Substitutions in an antibody Fv against ComFB

The target is competence protein ComFB: MLNISNYYERLVIDQLWRLAEQADEPFSQAFQEDVACLALNKLPPCYVRNTIDKGINVNEQQYQEMAGAVDIAVEQAIQQVLRRPREHRND

The starting Fv, with VH and VL each numbered sequentially: VH: QLQLQESGPGLVKPSETLTLTCTVSGGSVISRNSNNVWIRQPPGKGLEWIGHIRSYRLTSYNPSLKSRVTVSVDTSKNQFSLKLNSVAATDTALYYCARIESRSRRDIKVIWGQGTLVTVSS VL: QSALTQPASVSGSPGQSITISCTGTSSDVGRVSNRSWYQQHPGKAPELMIYKVSLRPSGVSDRFSGSKSGNTASLTISGLQAEDEADYYCSSKNILGTYVFGGGTKLTVL

Here is the predicted structure of the unmutated complex.
């Protein structure tokens, strides 16, 4: 079994948590999973062996670029989920 | 410490374009955890959100104004701006720029400019 | 096009508690919305009193509290004082950053 993961998974989860902090009510798991999947599919691959080491070695400029890409991808994903409720209704 | 100042014309003729600028001091005009907002208040009436621009230049606009409004940022001047096309008398209002700042996960601050009255008159 | 409905006016006597309601519509749907309350005295910019339904910014008196049931948010002011006389606006921000204000409520302290 290979010990690899996509670093963007952490960043997308962190963004969803930040949005949840602003919300009046909790996000459903189905909504969060749909948004996360759509967002990750819009982001470039960033596979690493150790996500903690990647986080430590990312400089401020690199972080801002990655965080920016995540914020855009998550917003586009949310627009897709809210615009297409039939495909994700009752999911 | 962070401060906002509106600038622009006080009088605009009908059908022309209103341009207002908000200068940010004491901090950067673009930050990931903050939103730069335009709000107006017609005389004797309630508050109306116009639009905002946030990190990475993502914008949102009031649907009733969307066809006429643009919000933009100029990082070299540390400013964000409002452009409202084809103004009419109903666009006469006190215009505010504002900044919603998240200082921590449980601490939100709204910083307002002083407001600038814009009158649309022949 | 979301709307928030508030009563046009409310009144109370010093020392009493009053509540101002703010009801959203189904198009103001946001399991990810953020309900806030602003106080505005004449000639001044609005001031944030409550955000995320019930949280107070630093410096806001604990006489101000917020709650929500269904689509209706409520601002409660206890121990009413003369300086509480002002206009009060609720607002909602959805996950896409769209903001809407209620029509405002004039509070009169008798």
């Amino acid at each position: 079994m290979l010990n690899i993961s996509n670093y963007y998974e952490r960043l997308v989860i962190d963004q969803l948590w930040r949005l949840a902090e602003q919300a009046d009510e909790p996000f459903s798991q189905a909504f969060q999973e749909d948004v996360a999947c759509l967002a990750l599919n819009k982001l470039p691959p960033c596979y690493v062996r150790n996500t903690i080491d990647k986080g430590i070695n990312v400089n401020e400029q690199q972080y801002q670029e990655m965080a920016g890409a995540v914020d855009i991808a998550v917003e586009q994903a949310i627009q897709q989920v809210l615009r297409r409720p039939r495909e994700h209704r009752n999911d | 410490q962070l401060q906002l100042q509106e600038s622009g014309p006080g009088l605009v003729k009908p059908s022309e374009t209103l341009t207002l600028t908000c200068t940010v001091s004491g901090g950067s005009v673009i930050s990931r955890n903050s939103n730069n907002v335009w709000i107006r208040q017609p005389p004797g009436k309630g508050l109306e959100w116009i639009g905002h621009i946030r990190s990475y230049r993502l914008t949102s606009y009031n649907p009733s104004l969307k066809s006429r409004v643009t919000v933009s940022v100029d990082t070299s001047k540390n400013q964000f701006s409002l452009k409202l096309n084809s103004v009419a008398a109903t666009d006469t209002a006190l215009y505010y720029c504002a900044r919603i700042e998240s200082r921590s996960r449980r601490d939100i601050k709204v910083i307002w400019g002083q407001g600038t009255l814009v009158t649309v008159s022949s | 096009q979301s709307a928030l409905t508030q009563p046009a006016s409310v009144s109370g006597s010093p020392g009493q508690s009053i509540t101002i309601s703010c009801t959203g519509t189904s198009s103001d749907v946001g399991r990810v919305s953020n309900r806030s309350w602003y106080q505005q005295h004449p000639g001044k910019a609005p001031e944030l009193m409550i955000y995320k339904v019930s949280l107070r910014p630093s410096g806001v008196s604990d006489r101000f509290s917020g709650s929500k049931s269904g689509n209706t948010a409520s601002l409660t002011i206890s121990g009413l004082q003369a300086e509480d006389e002002a206009d009060y606006y609720c607002s909602s921000k959805n996950i896409l950053g769209t903001y809407v204000f209620g029509g405002g409520t004039k509070l009169t302290v008798l």

Every structure and binding outcome here is predicted by computation rather than measured.

1. The first mutant carries VH V29I/Y56H and VL N34S. The starting design, our initial baseline, cannot be placed reliably on the target, so the old contacts are unknown. Does this version improve binding? Prediction: yes, binding improves, and the mutant becomes the baseline. VH H56 rests against target helix residues G68 and D71, VL S34 hydrogen bonds to target D24 and the backbone of Q22, and VH I29 makes no lasting contact. The smaller histidine and serine may simply fit better, though no substitution is tested alone.

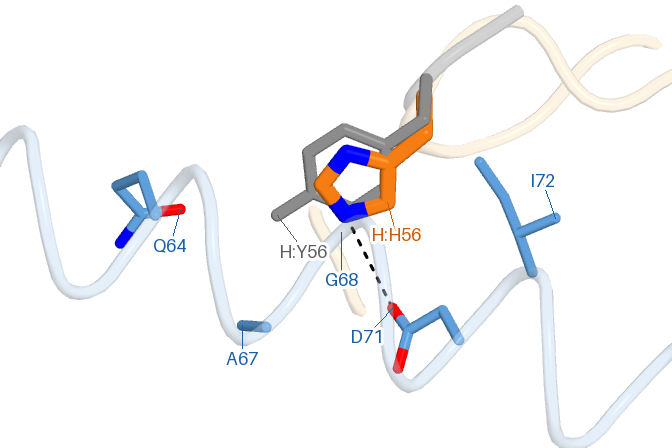
VH Y56H near target G68 and D71, with the old side chain gray, the new one orange and target residues blue. In every panel, a dashed line is a polar contact in that particular model; a bond that most other predictions lack is treated as absent in the text.

2. VH N33 hydrogen bonds to target R18, VH H56 meets target G68 and D71, VH R105 grazes target E21, and VL I95 nestles among target L19, Q22, A23 and F27. What does VH N33Q/H56I/R105V with VL I95W do to affinity? Prediction: it lowers it sharply, and the baseline stays. No dependable binding arrangement remains. Tryptophan may be too bulky for the largely hydrophobic patch that isoleucine occupies, but the other substitutions could share the blame.

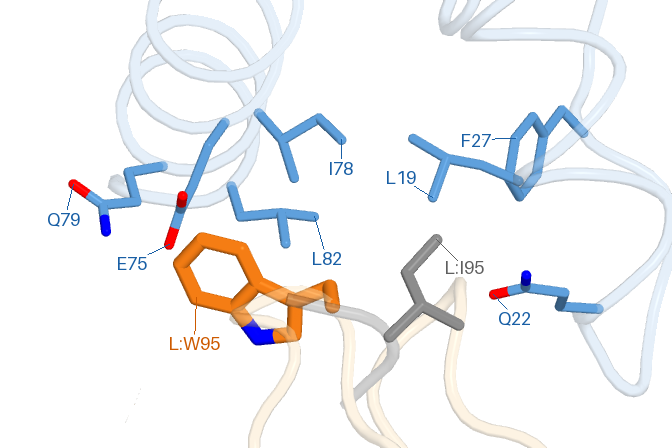
VL I95W among target L19, Q22, F27 and I78.

3. VH E101, in CDR-H3, has no stable target contact, while VL R35, in CDR-L1, hydrogen bonds through its backbone to target D24. Would VH E101V with VL R35I help or hurt the interaction? Prediction: hurt, so both are dropped. The mutant's position on the target is uncertain. Isoleucine has the same backbone atoms, so any harm from it presumably comes from reshaping the loop or removing positive charge near the acidic target residue.

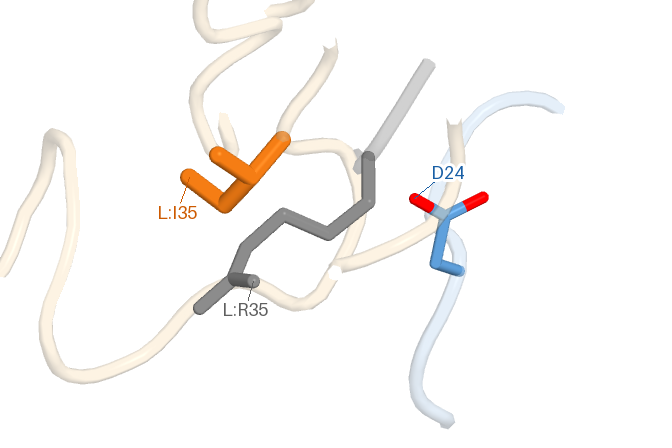
VL R35I beside target D24.

4. VL S34 bonds to target Q22 and D24, and VL L96, in CDR-L3, leans on target E75 and I78. Can VL S34D/L96K out-bind the baseline? Prediction: no, it falls far short and is discarded. Its contacts cannot be assigned. Aspartate would likely repel target D24, while lysine, despite the nearby target E75, may be a poor substitute for leucine against hydrophobic target I78.

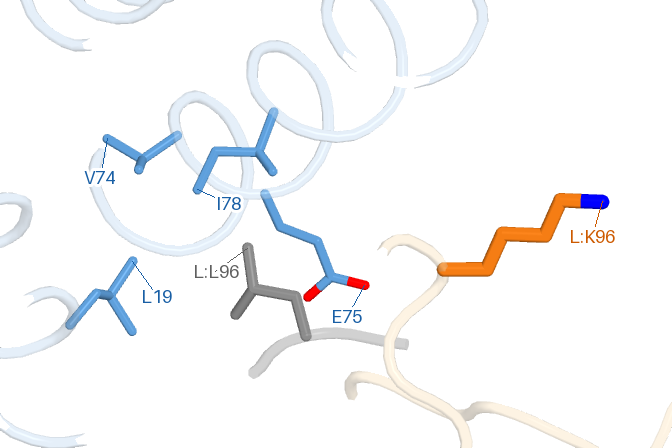
VL L96K, overlaid on the earlier design's pose, near target E75 and I78.

5. VH R54, in CDR-H2, forms a salt bridge with target E75. VL S33 bonds backbone to backbone with target D24, next to the hydrogen bonds of VL S34. Is VH R54Y with VL S33G/S34F going to bind worse? Prediction: yes, much worse, and we keep the baseline. No convincing complex emerges. Tyrosine cannot form the salt bridge, phenylalanine has no hydroxyl, and glycine may loosen the loop; any of these could contribute.

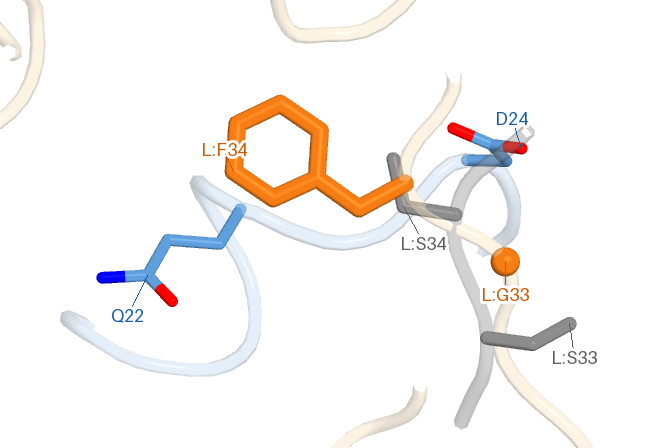
VL S33G/S34F beside target Q22 and D24.

6. VH R32, in CDR-H1, hydrogen bonds to target Q15, forms a salt bridge with target D71, and lies against target R18 despite their like charges. VH H56 touches target G68 and D71. Can VH R32K/H56G be regarded as beneficial? Prediction: no, it is detrimental, and the baseline holds. The Fv no longer settles in a clear position. Lysine keeps the charge but probably cannot bond in as many directions as arginine's flat guanidinium group, and glycine removes the histidine's packing surface.

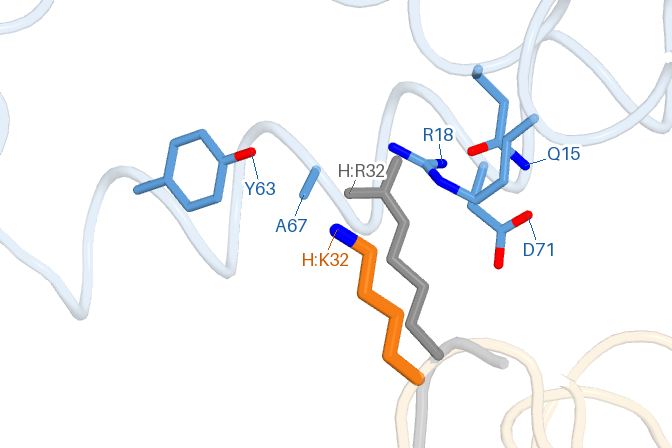
VH R32K among target Q15, R18 and D71.

7. VH L58 sits against target I72 and E75, VL R31 skims target A23 and E25 through S28, and VL S34 bonds to target Q22 and D24. Compared with the baseline, does VH L58I with VL R31F/S34R improve binding? Prediction: no, binding declines steeply, so none is kept. There is no trustworthy complex to inspect. Arginine might seem a good partner for target D24, but it may not fit in serine's space, and the other substitutions cloud the cause.

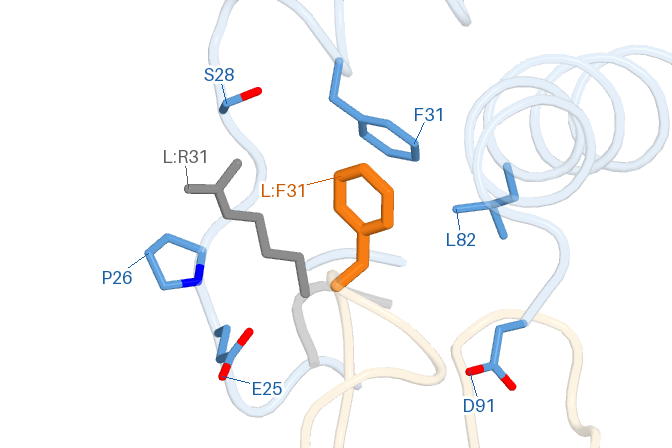
VL R31F near target E25, P26 and S28.

8. Neither VH E101 nor VH S102, neighbours in CDR-H3, touches the target consistently. What does VH E101F/S102Q do to affinity? Prediction: it raises it, giving a new baseline. VH Q102 brushes target E21 and Q22, while VH F101 finds no regular partner. Such light contact explains little; removing a negative charge may suit this acidic site, or the loop may be better supported. The glutamate is evidently dispensable, which casts some suspicion on VL R35I in mutant 3.

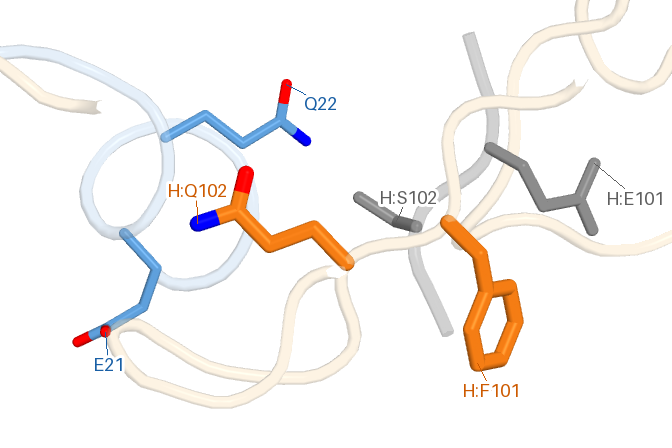
VH E101F/S102Q with target E21 and Q22.

9. VH R32 still bonds to target Q15 and D71 close to target R18, VH H56 now lies along target Q64, A67 and G68, and VL S34 holds target Q22 and D24. Would VH R32D/H56L with VL S34N help or hurt? Prediction: hurt badly, leaving the baseline unchanged. The docking becomes unreliable. Aspartate could attract target R18, but likely turns the salt bridge with target D71 into repulsion. VL S34N also undoes part of mutant 1.

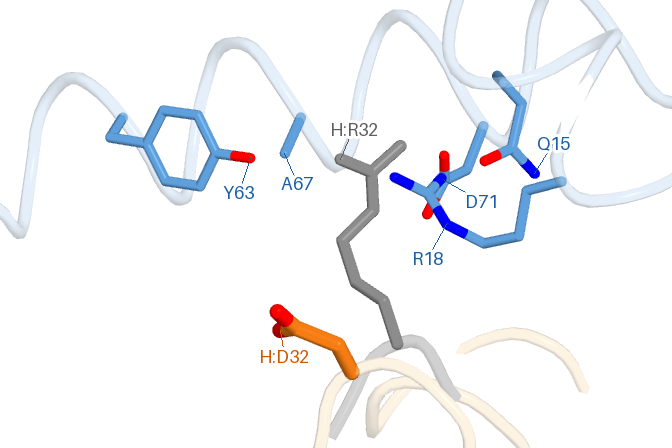
VH R32D, overlaid on the earlier design's pose, near target Q15, R18 and D71.

10. VH N33 now only grazes target R18, and VL V32 contacts target F31 and L82. Can VH N33D with VL V32L out-bind the baseline? Prediction: yes, it can, and both carry forward. VH D33 forms a salt bridge with target R18, and the longer VL L32 reaches target F27 as well. Elsewhere, VH R32, VH R57 and VL R31 gain packing against target R18, I72 and E25 respectively, while VH H56 leaves target G68. Charge pairing and fuller hydrophobic contact are both plausible causes.

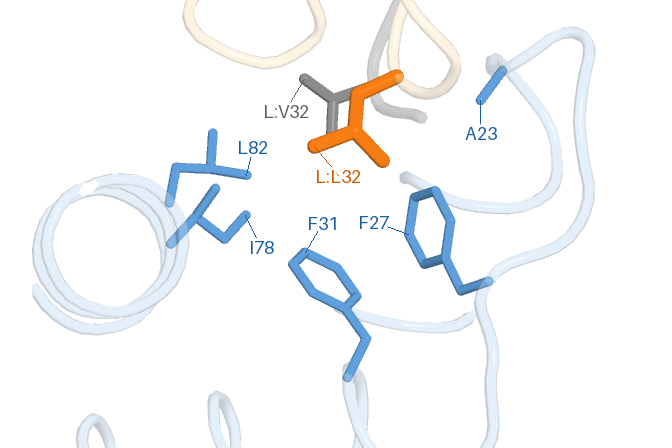
VL V32L among target F27, F31 and L82.

11. VH S31, in CDR-H1, and VH S60, in CDR-H2, lack persistent target contacts. Is VH S31N/S60Q going to bind worse? Prediction: no, about equally, so the baseline stays. VH N31 finds no partner, and VH Q60 just reaches target E75 and Q79. VH R32, L58 and Q102 gain packing against target D71, E75 and Q22 respectively, but the backbone of VH R105 loses a hydrogen bond to target E21. These shifts may cancel out.

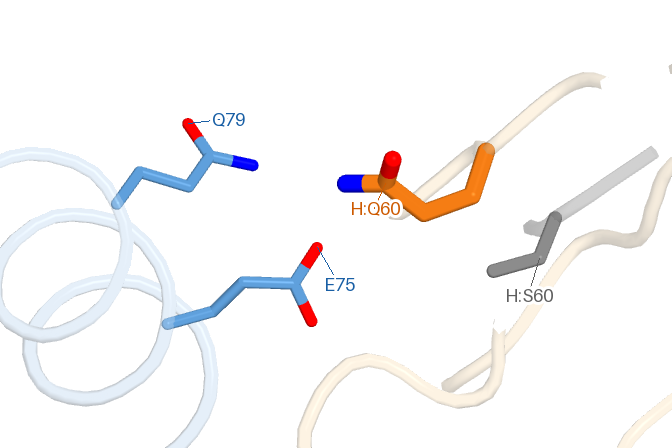
VH S60Q near target E75 and Q79.

12. VH I30 has no stable target contact, while VH R105 and VL R35 use their backbones to hydrogen bond to target E21 and D24 respectively. Can VH I30L/R105K with VL R35A be regarded as beneficial? Prediction: no, it is strongly detrimental and is set aside. No clear binding mode survives. The arginine side chains may help position their loops, so that even a replacement of the same charge could disturb a backbone bond.

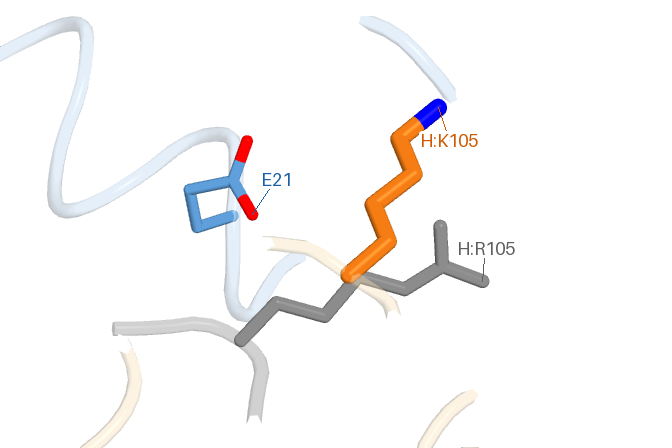
VH R105K beside target E21.

13. VH R57 rests on target I72, whereas VH I30, S60 and R106 make no lasting contact. Does VH I30L/R57G/S60Q/R106Y improve binding over the baseline? Prediction: yes, binding improves, and all four are adopted. VH Q60 hydrogen bonds to target E75; the other three have no regular partner. VH H56, L58 and Q102 gain packing against target G68, E75 and Q22 respectively. Hydrogen bonds from VH S55 to target D71 and VH R105 to target E21 disappear, as does VL L32's contact with target L82. Glycine may let CDR-H2 settle differently, since VH S60Q brings no net gain in mutant 11. Tolerance of VH I30L here points toward the arginine substitutions as mutant 12's problem.

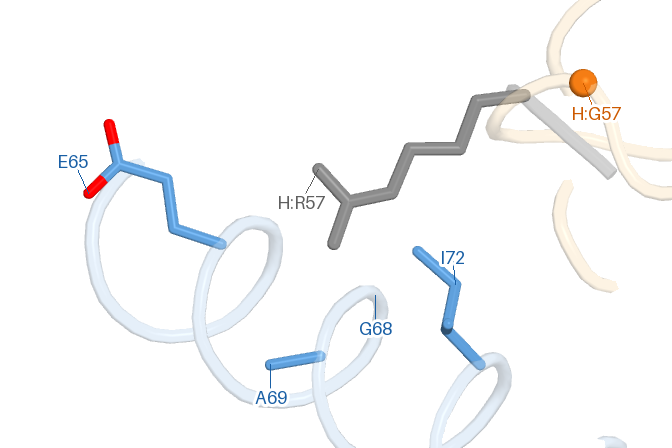
VH R57G near target G68 and I72.

14. VH R32 now hydrogen bonds to target Q15 and Y63, lies against target R18 and A67, and pairs with target D71. VH R105 brushes target E21, and VL R35 keeps its backbone bond to target D24. What does VH R32H/R105K with VL R35H do to affinity? Prediction: it lowers it greatly, and the baseline remains. The complex is too uncertain to read. Histidine, shorter and mostly neutral, probably cannot span the network of VH R32, although the other two positions also change in mutant 12.

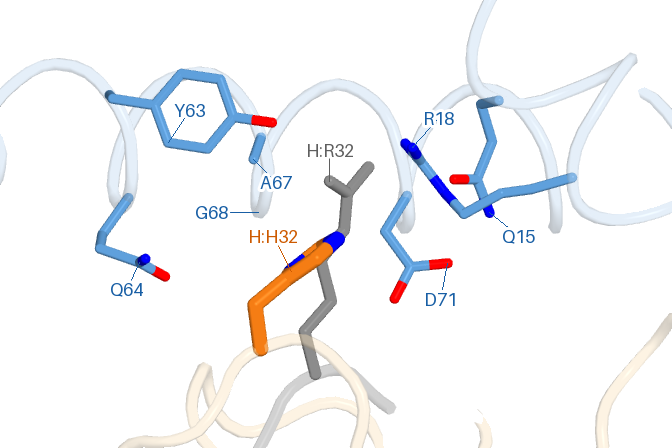
VH R32H among target Q15, R18, Y63 and D71.

15. VH S28 and S34, in CDR-H1, and VL T98, in CDR-L3, make no consistent contact with the target. Would VH S28P/S34A with VL T98V help or hurt? Prediction: help, and the mutant becomes the baseline. The new residues have no stable target partners either, so contacts do not explain the gain. Proline might stiffen its loop, and the less polar side chains might pack better within the Fv.

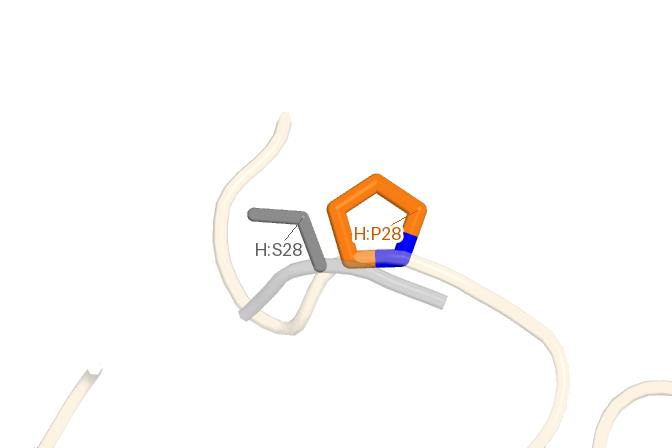
VH S28P, with no target residue close enough to draw.

Mutant 15 is the best design overall, predicted to bind far better than the start, with moderate confidence in its interface: VH: QLQLQESGPGLVKPSETLTLTCTVSGGPILSRDANNVWIRQPPGKGLEWIGHIRSHGLTQYNPSLKSRVTVSVDTSKNQFSLKLNSVAATDTALYYCARIFQRSRYDIKVIWGQGTLVTVSS VL: QSALTQPASVSGSPGQSITISCTGTSSDVGRLSSRSWYQQHPGKAPELMIYKVSLRPSGVSDRFSGSKSGNTASLTISGLQAEDEADYYCSSKNILGVYVFGGGTKLTVL

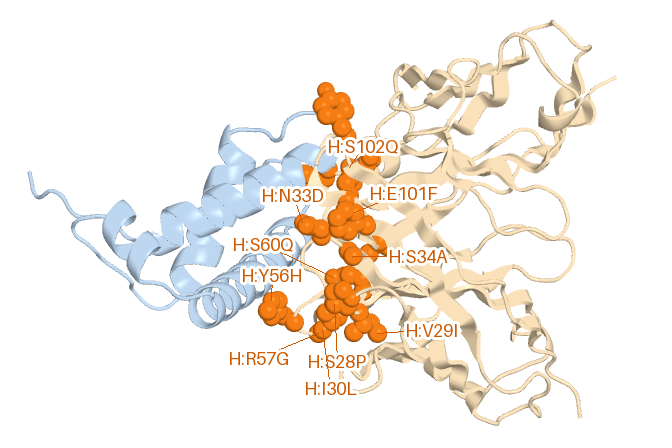
The final complex, with the target pale blue, the binder pale orange and side chains that differ from the start as orange spheres.

What, then, does ComFB want from a binder? Along its helices, the predictions favor matched charges: arginine at VH 32 for target D71, Q15 and Y63, aspartate at VH 33 for target R18, and arginine at VH 54 for target E75, supported by a hydrogen bond from VH Q60. VH H56 and L58 supply packing alongside them. On the hydrophobic patch of target L19, F27, F31 and I78, they favor medium aliphatic side chains, as in VL L32, I95 and L96.

Around target E21 to E25, they favor hydrogen bonds and positive charge. A small serine at VL 34 and the backbones of VL S33 and R35 hold target D24, while VL K68 forms salt bridges with target D24 and E25. VL K52 bonds to the target backbone, and VL K93 and VH Q102 meet target Q22.

The predictions disfavor enlarging VL S34, putting a bulky ring at VL 95 or a charge at VL 96, and replacing VH R32, R54, H56 or R105, or VL R35. Because every mutant combines substitutions, these preferences are inferences from patterns, strongest where they recur.